Designing an antibody Fv against a Nostoc response regulator

The target is a response regulator from Nostoc.

Target sequence: MPIPNTSTLEGLRVLVVDDDLDSCTWMTCLLEFYGIEVHSTFTVHQALATFVELRPDLVLSDIAMPGEDGYSLLRQIRQIEDRLDKSTPVIAVTGLGKLEARFSKLQARFDQWLLKPVDIDELIRAIAHLTGRSILISELTSSY

Starting Fv, numbered sequentially along each chain: VH: QVQLQESGPGLVKPSETLSLTCTVSGFSIDDYTWHWVRQAPGKGLEWLGVIFGGRLTKYNTPFTSRLTISVDTSKNQFSLKLSSVTAADTAVYYCARRSERTVSHWGQGTLVTVSS VL: EIVLTQSPDFQSVTPKEKVTITCRASQSVSYLLHWYQQKPDQSPKLLIKHASTLASGIPSRFSGSGSGTDFTLTINSLEAEDAATYYCQQLSFMRMTFGQGTKLEIK

Predicted complex (target, then binder):
Amino acid sequence: MPIPNTSTLEGLRVLVVDDDLDSCTWMTCLLEFYGIEVHSTFTVHQALATFVELRPDLVLSDIAMPGEDGYSLLRQIRQIEDRLDKSTPVIAVTGLGKLEARFSKLQARFDQWLLKPVDIDELIRAIAHLTGRSILISELTSSY
Amino acid sequence: QVQLQESGPGLVKPSETLSLTCTVSGFSIDDYTWHWVRQAPGKGLEWLGVIFGGRLTKYNTPFTSRLTISVDTSKNQFSLKLSSVTAADTAVYYCARRSERTVSHWGQGTLVTVSS
Amino acid sequence: EIVLTQSPDFQSVTPKEKVTITCRASQSVSYLLHWYQQKPDQSPKLLIKHASTLASGIPSRFSGSGSGTDFTLTINSLEAEDAATYYCQQLSFMRMTFGQGTKLEIK
Repeated sequence: MPIPNTSTLEGLRVLVVDDDLDSCTWMTCLLEFYGIEVHSTFTVHQALATFVELRPDLVLSDIAMPGEDGYSLLRQIRQIEDRLDKSTPVIAVTGLGKLEARFSKLQARFDQWLLKPVDIDELIRAIAHLTGRSILISELTSSY
Repeated sequence: QVQLQESGPGLVKPSETLSLTCTVSGFSIDDYTWHWVRQAPGKGLEWLGVIFGGRLTKYNTPFTSRLTISVDTSKNQFSLKLSSVTAADTAVYYCARRSERTVSHWGQGTLVTVSS
Repeated sequence: EIVLTQSPDFQSVTPKEKVTITCRASQSVSYLLHWYQQKPDQSPKLLIKHASTLASGIPSRFSGSGSGTDFTLTINSLEAEDAATYYCQQLSFMRMTFGQGTKLEIK
């Protein structure tokens, strides 16, 4: 499926948070196909520092990370944003699946929740929806 | 270790479709981006396009209407089809693997001649 | 679209001399500019990645410099085996482009 040379997502800045280098690399390649400026970080500490400096249009975070997790990241982002009267979309990406998602009231604080392995069209639709962009049918892979 | 090998017909008639396959060993085709690059005799390197995740493609602007890049995961192969060829499409065709924004691995190249 | 323009297109040089090849990008590519050597009937070979980092197995007589839009490949003491065509390359947003090439011949 060819991705158009110009995408409706072009120019968005996305912060990716995942402790796994291969996952960050995969996500960077994917999002760059859509003209998204990607910044990858591997810990909650790095992500918070980058969040403040970059002021991304969207955060894409894994939940299960060594040390602090994606719930801790979300909480701290919201604390920062309470002082700034802003609300940056945060998408959770997790391999821990439905069980963790069903039992955590913190799930409701994420703007969207995606299961690994990530469905490309679902992710692109979520990013478009949460950033106020319209996605074209030609920008979708038609799934598997 | 990673190896790439191009295969396909060396001669294609004008107006027909040029079709090449790159066989990859040492890496899963699903893991990275895979590129086609060509070089007309005596000319420079020309990027044709890329495939990622077996599904997402981008093509160099002059080729967007004629080029298709696809993957056969079961054979660990990716392919190029270039329709409506002319003599200007005569070139050595390389398949290539990207690493860190460079081309880390090149195939040996295969000459395709477009002639009646 | 990022266009890479090399200079010169062709150069005939004496062994042991210093050779400088330039590459200019139409837009900034930061330090993400790479150099390849291609000998006749061979696939290109990576020489320099990220403007200045030698690829594995490349002799130290090769060096690279620059950032942004202006980049230089230098061969400090040219060897006969360095007769080849040299290309700069960049990759941005999954789109790859090459310079037009610089052919070096040894006299």

All structures and outcomes here are model predictions, and none has been checked by experiment.

What happens with VH Y59F, which removes a hydroxyl from CDR-H2?

Prediction: Computed binding goes up. The tyrosine rests against target P2, whereas the phenylalanine only brushes target P2 and N5, so the contacts do not explain the gain. VH Y59F joins the baseline, the best design so far, on which each new design is built.

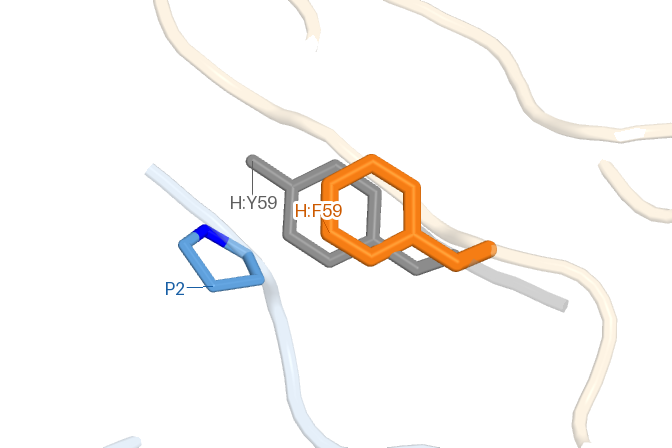
VH Y59F beside target P2, with the old side chain gray, the new one orange and target residues blue. Dashes in these pictures mark polar contacts in a single prediction; the text counts only contacts that most of the models share.

Can a smaller hydrophobic side chain replace a CDR-H2 ring, as in VH F52L?

Prediction: This design scores below the baseline. Both residues meet the same helical patch of target W26, C29, L30 and F33, though leucine may cover it less fully in this setting. New contacts elsewhere, including a salt bridge from VH R98 to target E32, do not make up the difference. The baseline keeps VH F52.

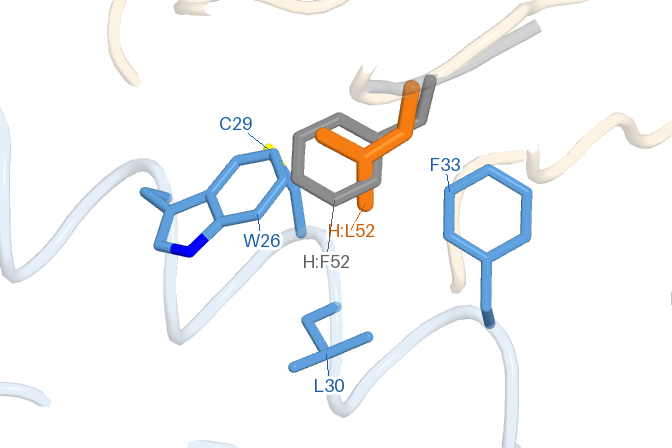
VH F52L with target W26, C29, L30 and F33.

What does a positive charge in CDR-L3 do, through VL F93K?

Prediction: Computed binding is about unchanged. The phenylalanine lies against target E32, G35 and I36, with a backbone hydrogen bond to E32, while lysine only grazes E32. VH R98 gains a salt bridge to that same glutamate, perhaps offsetting the lost packing. The mutation is not kept.

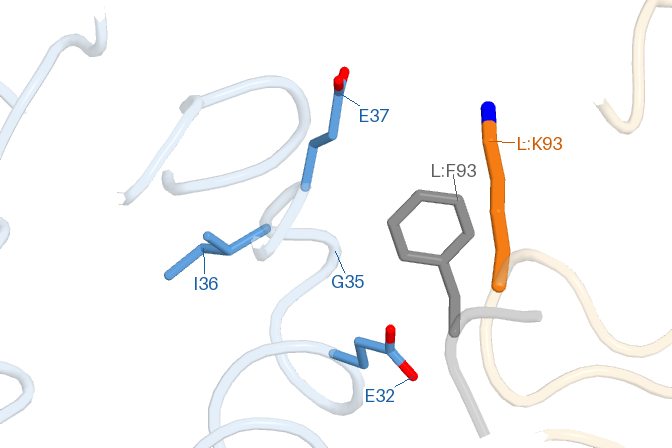
VL F93K with target E32, G35, I36 and E37.

How about a negative charge next door, VL M94D?

Prediction: Computed binding goes down sharply. The methionine sits against target C29, E32 and F33, and with aspartate the Fv cannot be placed reliably. A short carboxylate probably suits neither the nonpolar surface nor the nearby glutamate. The baseline stands.

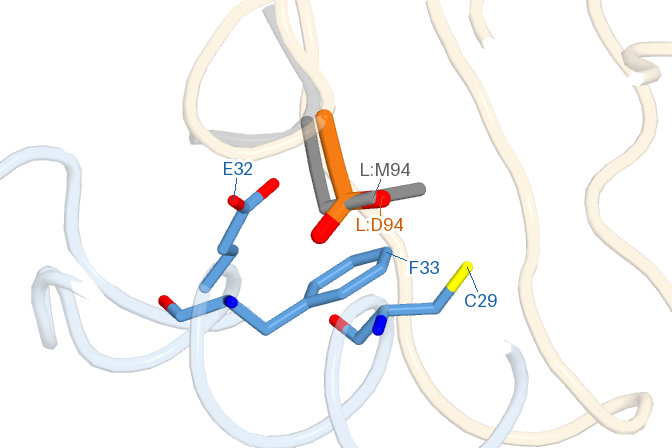
VL M94D with target C29, E32 and F33.

What if two aromatic side chains grow, with VH F52Y and VL F93W?

Prediction: The design is expected to be a much weaker binder, and is dropped. No dependable complex emerges. The added hydroxyl may be unwelcome around target W26 and L30, or the tryptophan may crowd target G35, but their effects cannot be separated.

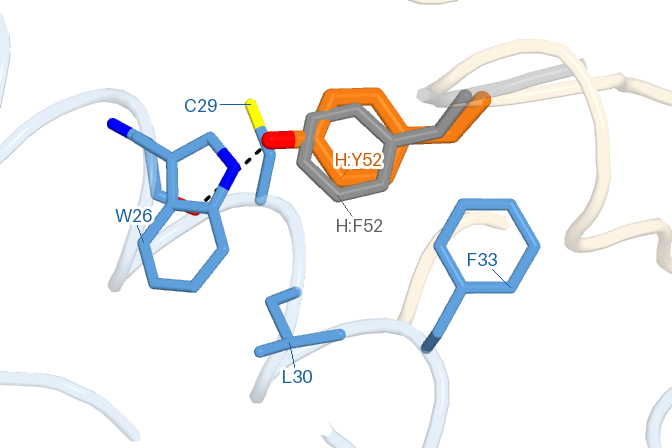
VH F52Y with target W26, C29, L30 and F33.

How does a branched, nonpolar residue fare in CDR-L3, with VL M94I?

Prediction: It scores about level with the baseline and is not adopted. Isoleucine keeps the contact with target F33 but loses C29 and E32. Meanwhile VH K58 and R101 gain hydrogen bonds to the target backbone, and VH R98 pairs with target E32. Set beside the aspartate result, this suggests that nonpolar contact with target F33 matters here.

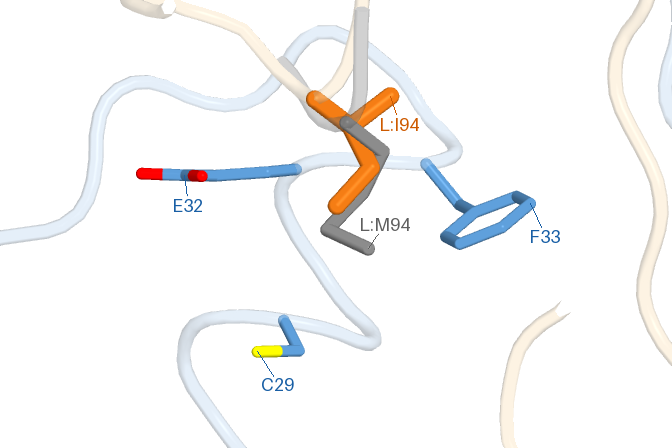
VL M94I with target C29, E32 and F33.

What comes of VH V50H, which puts an imidazole in CDR-H2?

Prediction: The design scores far below the baseline, so valine stays. Valine touches the ring of target F33, and the histidine variant has no trustworthy bound position. Histidine is plausibly too large or too polar for this spot.

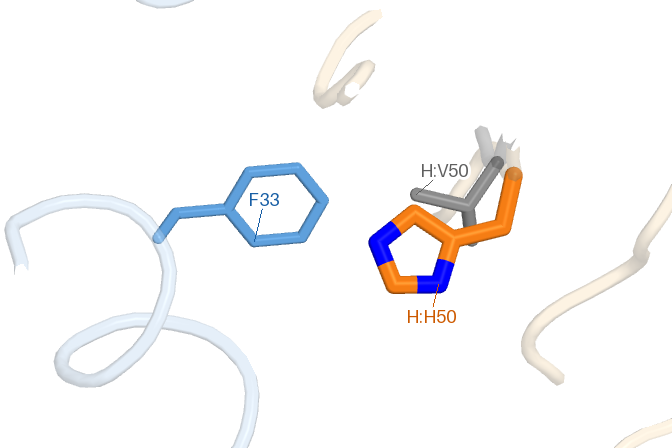
VH V50H, overlaid on the earlier design's pose, with target F33.

And if one side chain grows while another shrinks, with VH V50W and VL M94S?

Prediction: Computed binding goes down steeply, and neither mutation is kept. Both original residues contact target F33, and the variant finds no convincing fit. Tryptophan could overfill its space and serine could leave a gap, and either might account for the loss.

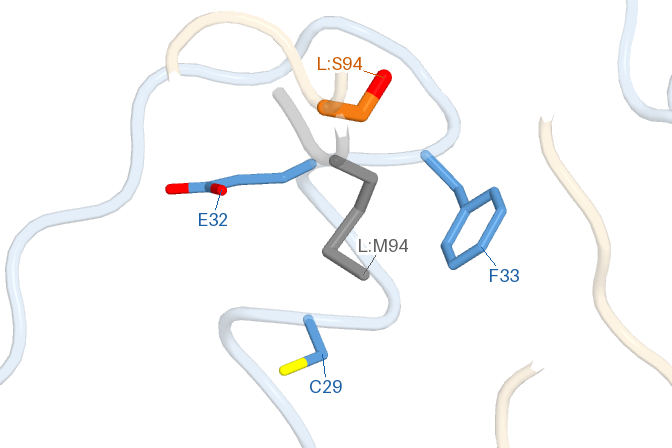
VL M94S, overlaid on the earlier design's pose, with target C29, E32 and F33.

What is the effect of trimming one carbon from CDR-H2, with VH L56V?

Prediction: A much weaker binder is expected, and leucine remains. It nestles against target I3 and F33, whereas the valine design yields no reliable arrangement. Valine is also hydrophobic, so reach or shape is probably what it lacks.

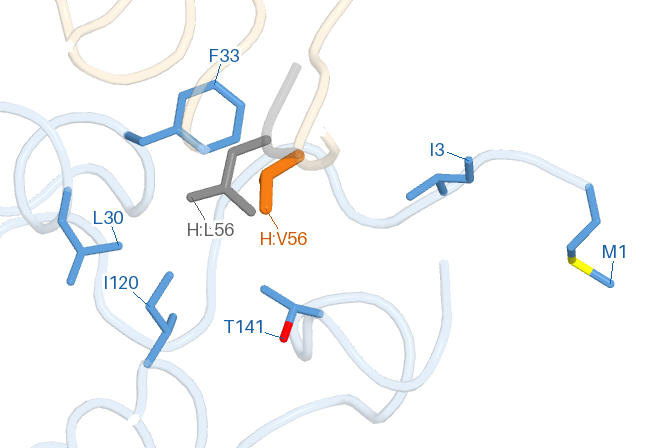
VH L56V with nearby target residues, including I3, F33 and T141.

What does proline do in CDR-H1, with VH T33P?

Prediction: Computed binding goes up. Threonine hardly reaches target C29, while proline presses against both T25 and C29, its compact nonpolar ring apparently suiting this helix face. The Fv also shifts: VH F27 and Y32 now meet target D22, the tyrosine through a hydrogen bond as well. In exchange, VH V50 leaves target F33, and VH R55 and T57 lose their backbone hydrogen bonds with target M1. VH T33P enters the baseline.

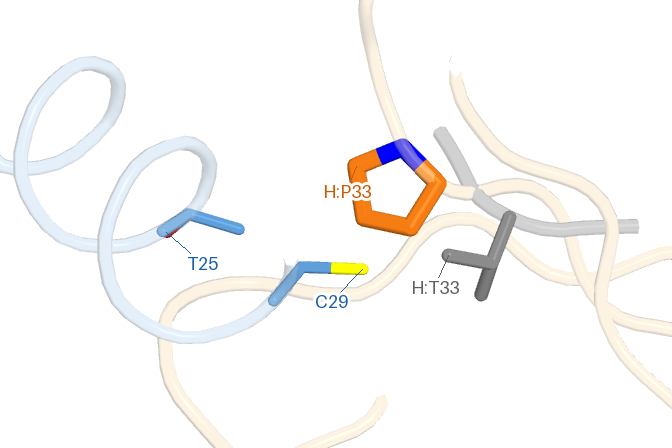
VH T33P with target T25 and C29.

What follows from combining VH P33M with VH R101N in CDR-H3?

Prediction: This pair scores far below the baseline and is discarded. It removes the proline that lies on target T25 and C29, along with an arginine that forms a salt bridge with target E32 and a hydrogen bond to the backbone of target V38. No credible complex results, and either the lost ring or the lost charge could be responsible.

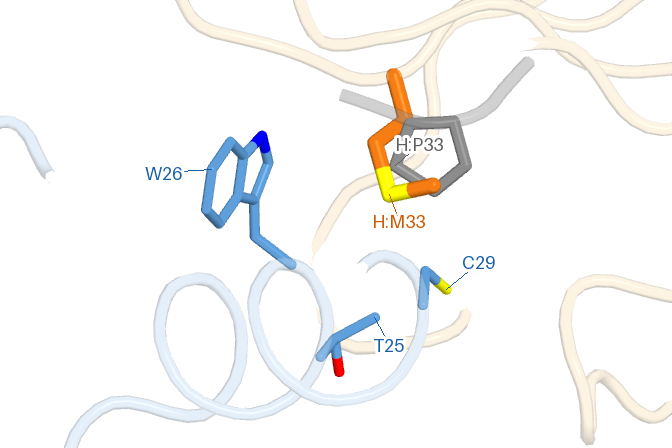
VH P33M with target T25, W26 and C29.

How does VH D31L in CDR-H1 fare together with VH F52L?

Prediction: The design is expected to be a stronger binder, and both mutations are carried forward. VH D31 offers a backbone hydrogen bond to target W26, while leucine makes nonpolar contact with target W26 and I120. VH L52 keeps target C29 and L30 but gives up W26. Since VH F52L alone lowers computed binding in the earlier baseline, its effect may depend on the shifted pose, or its partner mutation may outweigh it.

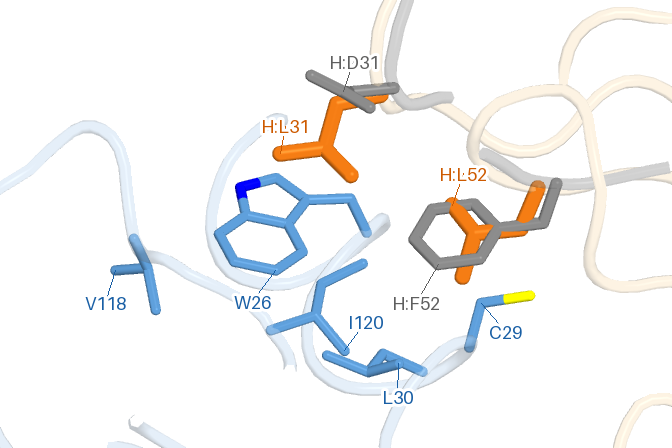
VH D31L and F52L with target W26, C29, L30, V118 and I120.

What if VH L31G removes that new side chain while VL M94Y adds a ring?

Prediction: The combination scores above the baseline and replaces it. Glycine only skims target W26 and loses I120. Tyrosine gives up target C29 but retains the packing on E32 and F33 and the backbone hydrogen bond to E32. VH V50 and K58 return to target F33, and VH L56 reaches target T141. Closer packing around target F33 may explain the gain, though neither mutation can be credited alone.

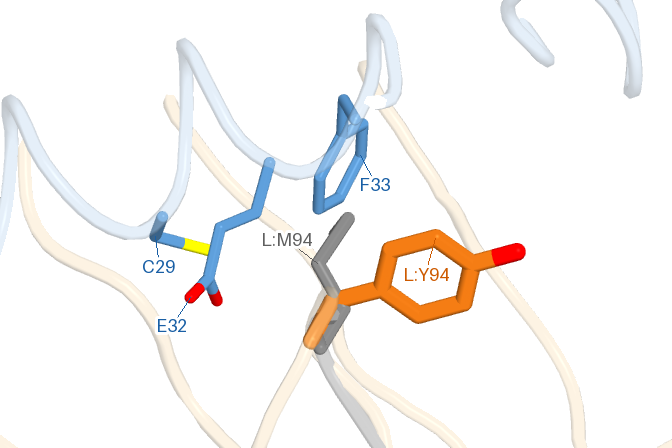
VL M94Y with target C29, E32 and F33.

What happens when VH Y32F removes a CDR-H1 hydroxyl and VH R98Q a CDR-H3 charge?

Prediction: Computed binding holds roughly steady, and the baseline is retained. Phenylalanine still lies against target D22 and T25, without the hydrogen bond to D22. Glutamine keeps target T25 but loses C29 and the salt bridge to E32. These polar links may add little on balance, perhaps because VH R101 also pairs with target E32.

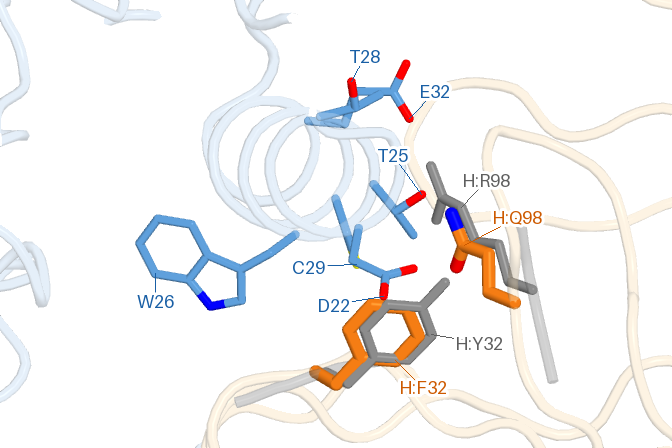
VH Y32F and R98Q with target residues including D22, T25, C29 and E32.

How do the altered shapes of VH L52I and VL Y94P play out?

Prediction: Computed binding goes down, and both are set aside. Isoleucine meets target W26, C29, L30 and F33, just as leucine does in this baseline. Proline keeps target F33 but loses the packing and backbone hydrogen bond with E32, possibly because it has no amide hydrogen to donate. Neighboring VL F93 also loses its hydrogen bond to target E32. This points toward the proline, without isolating it.

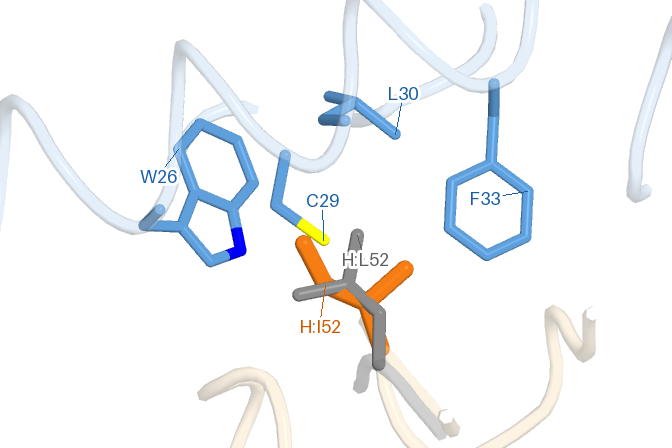
VH L52I with target W26, C29, L30 and F33.

The best design overall carries VH D31G, T33P, F52L and Y59F with VL M94Y. It is expected to be a much stronger binder than the starting Fv, and its interface is modelled with confidence.

Final sequence: VH: QVQLQESGPGLVKPSETLSLTCTVSGFSIDGYPWHWVRQAPGKGLEWLGVILGGRLTKFNTPFTSRLTISVDTSKNQFSLKLSSVTAADTAVYYCARRSERTVSHWGQGTLVTVSS VL: EIVLTQSPDFQSVTPKEKVTITCRASQSVSYLLHWYQQKPDQSPKLLIKHASTLASGIPSRFSGSGSGTDFTLTINSLEAEDAATYYCQQLSFYRMTFGQGTKLEIK

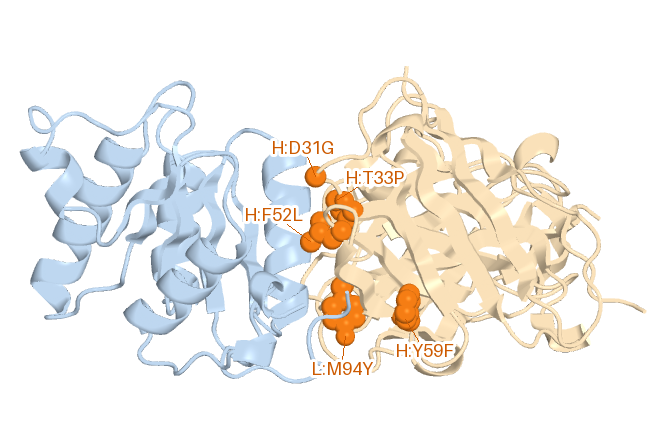
The final complex, with the target pale blue, the binder pale orange and side chains that differ from the start as orange spheres.

Against this target, the predictions favor well-fitted nonpolar side chains along the helix face of target T25, W26, C29, L30 and F33. That means proline at VH 33, a small valine at VH 50, the reach of leucine at VH 56, and phenylalanine or leucine at VH 52, depending on the surroundings. VL 94 accepts methionine, isoleucine or tyrosine against target F33. Phenylalanine is preferred over tyrosine at VH 59, and VH 31 can do without a side chain, at least alongside VL Y94.

Around this core, VH Y32 and R97 engage target D22, while VH R98, VH R101 and the CDR-L3 backbone engage target E32, although the VH Y32 hydroxyl and VH R98 charge appear dispensable. The predictions argue against histidine at VH 50, valine at VH 56 and aspartate at VL 94. On the weaker evidence of paired mutations, they also discourage extra bulk at VH 33, 50 and 52 or VL 93, serine or proline at VL 94, and loss of the charge at VH 101.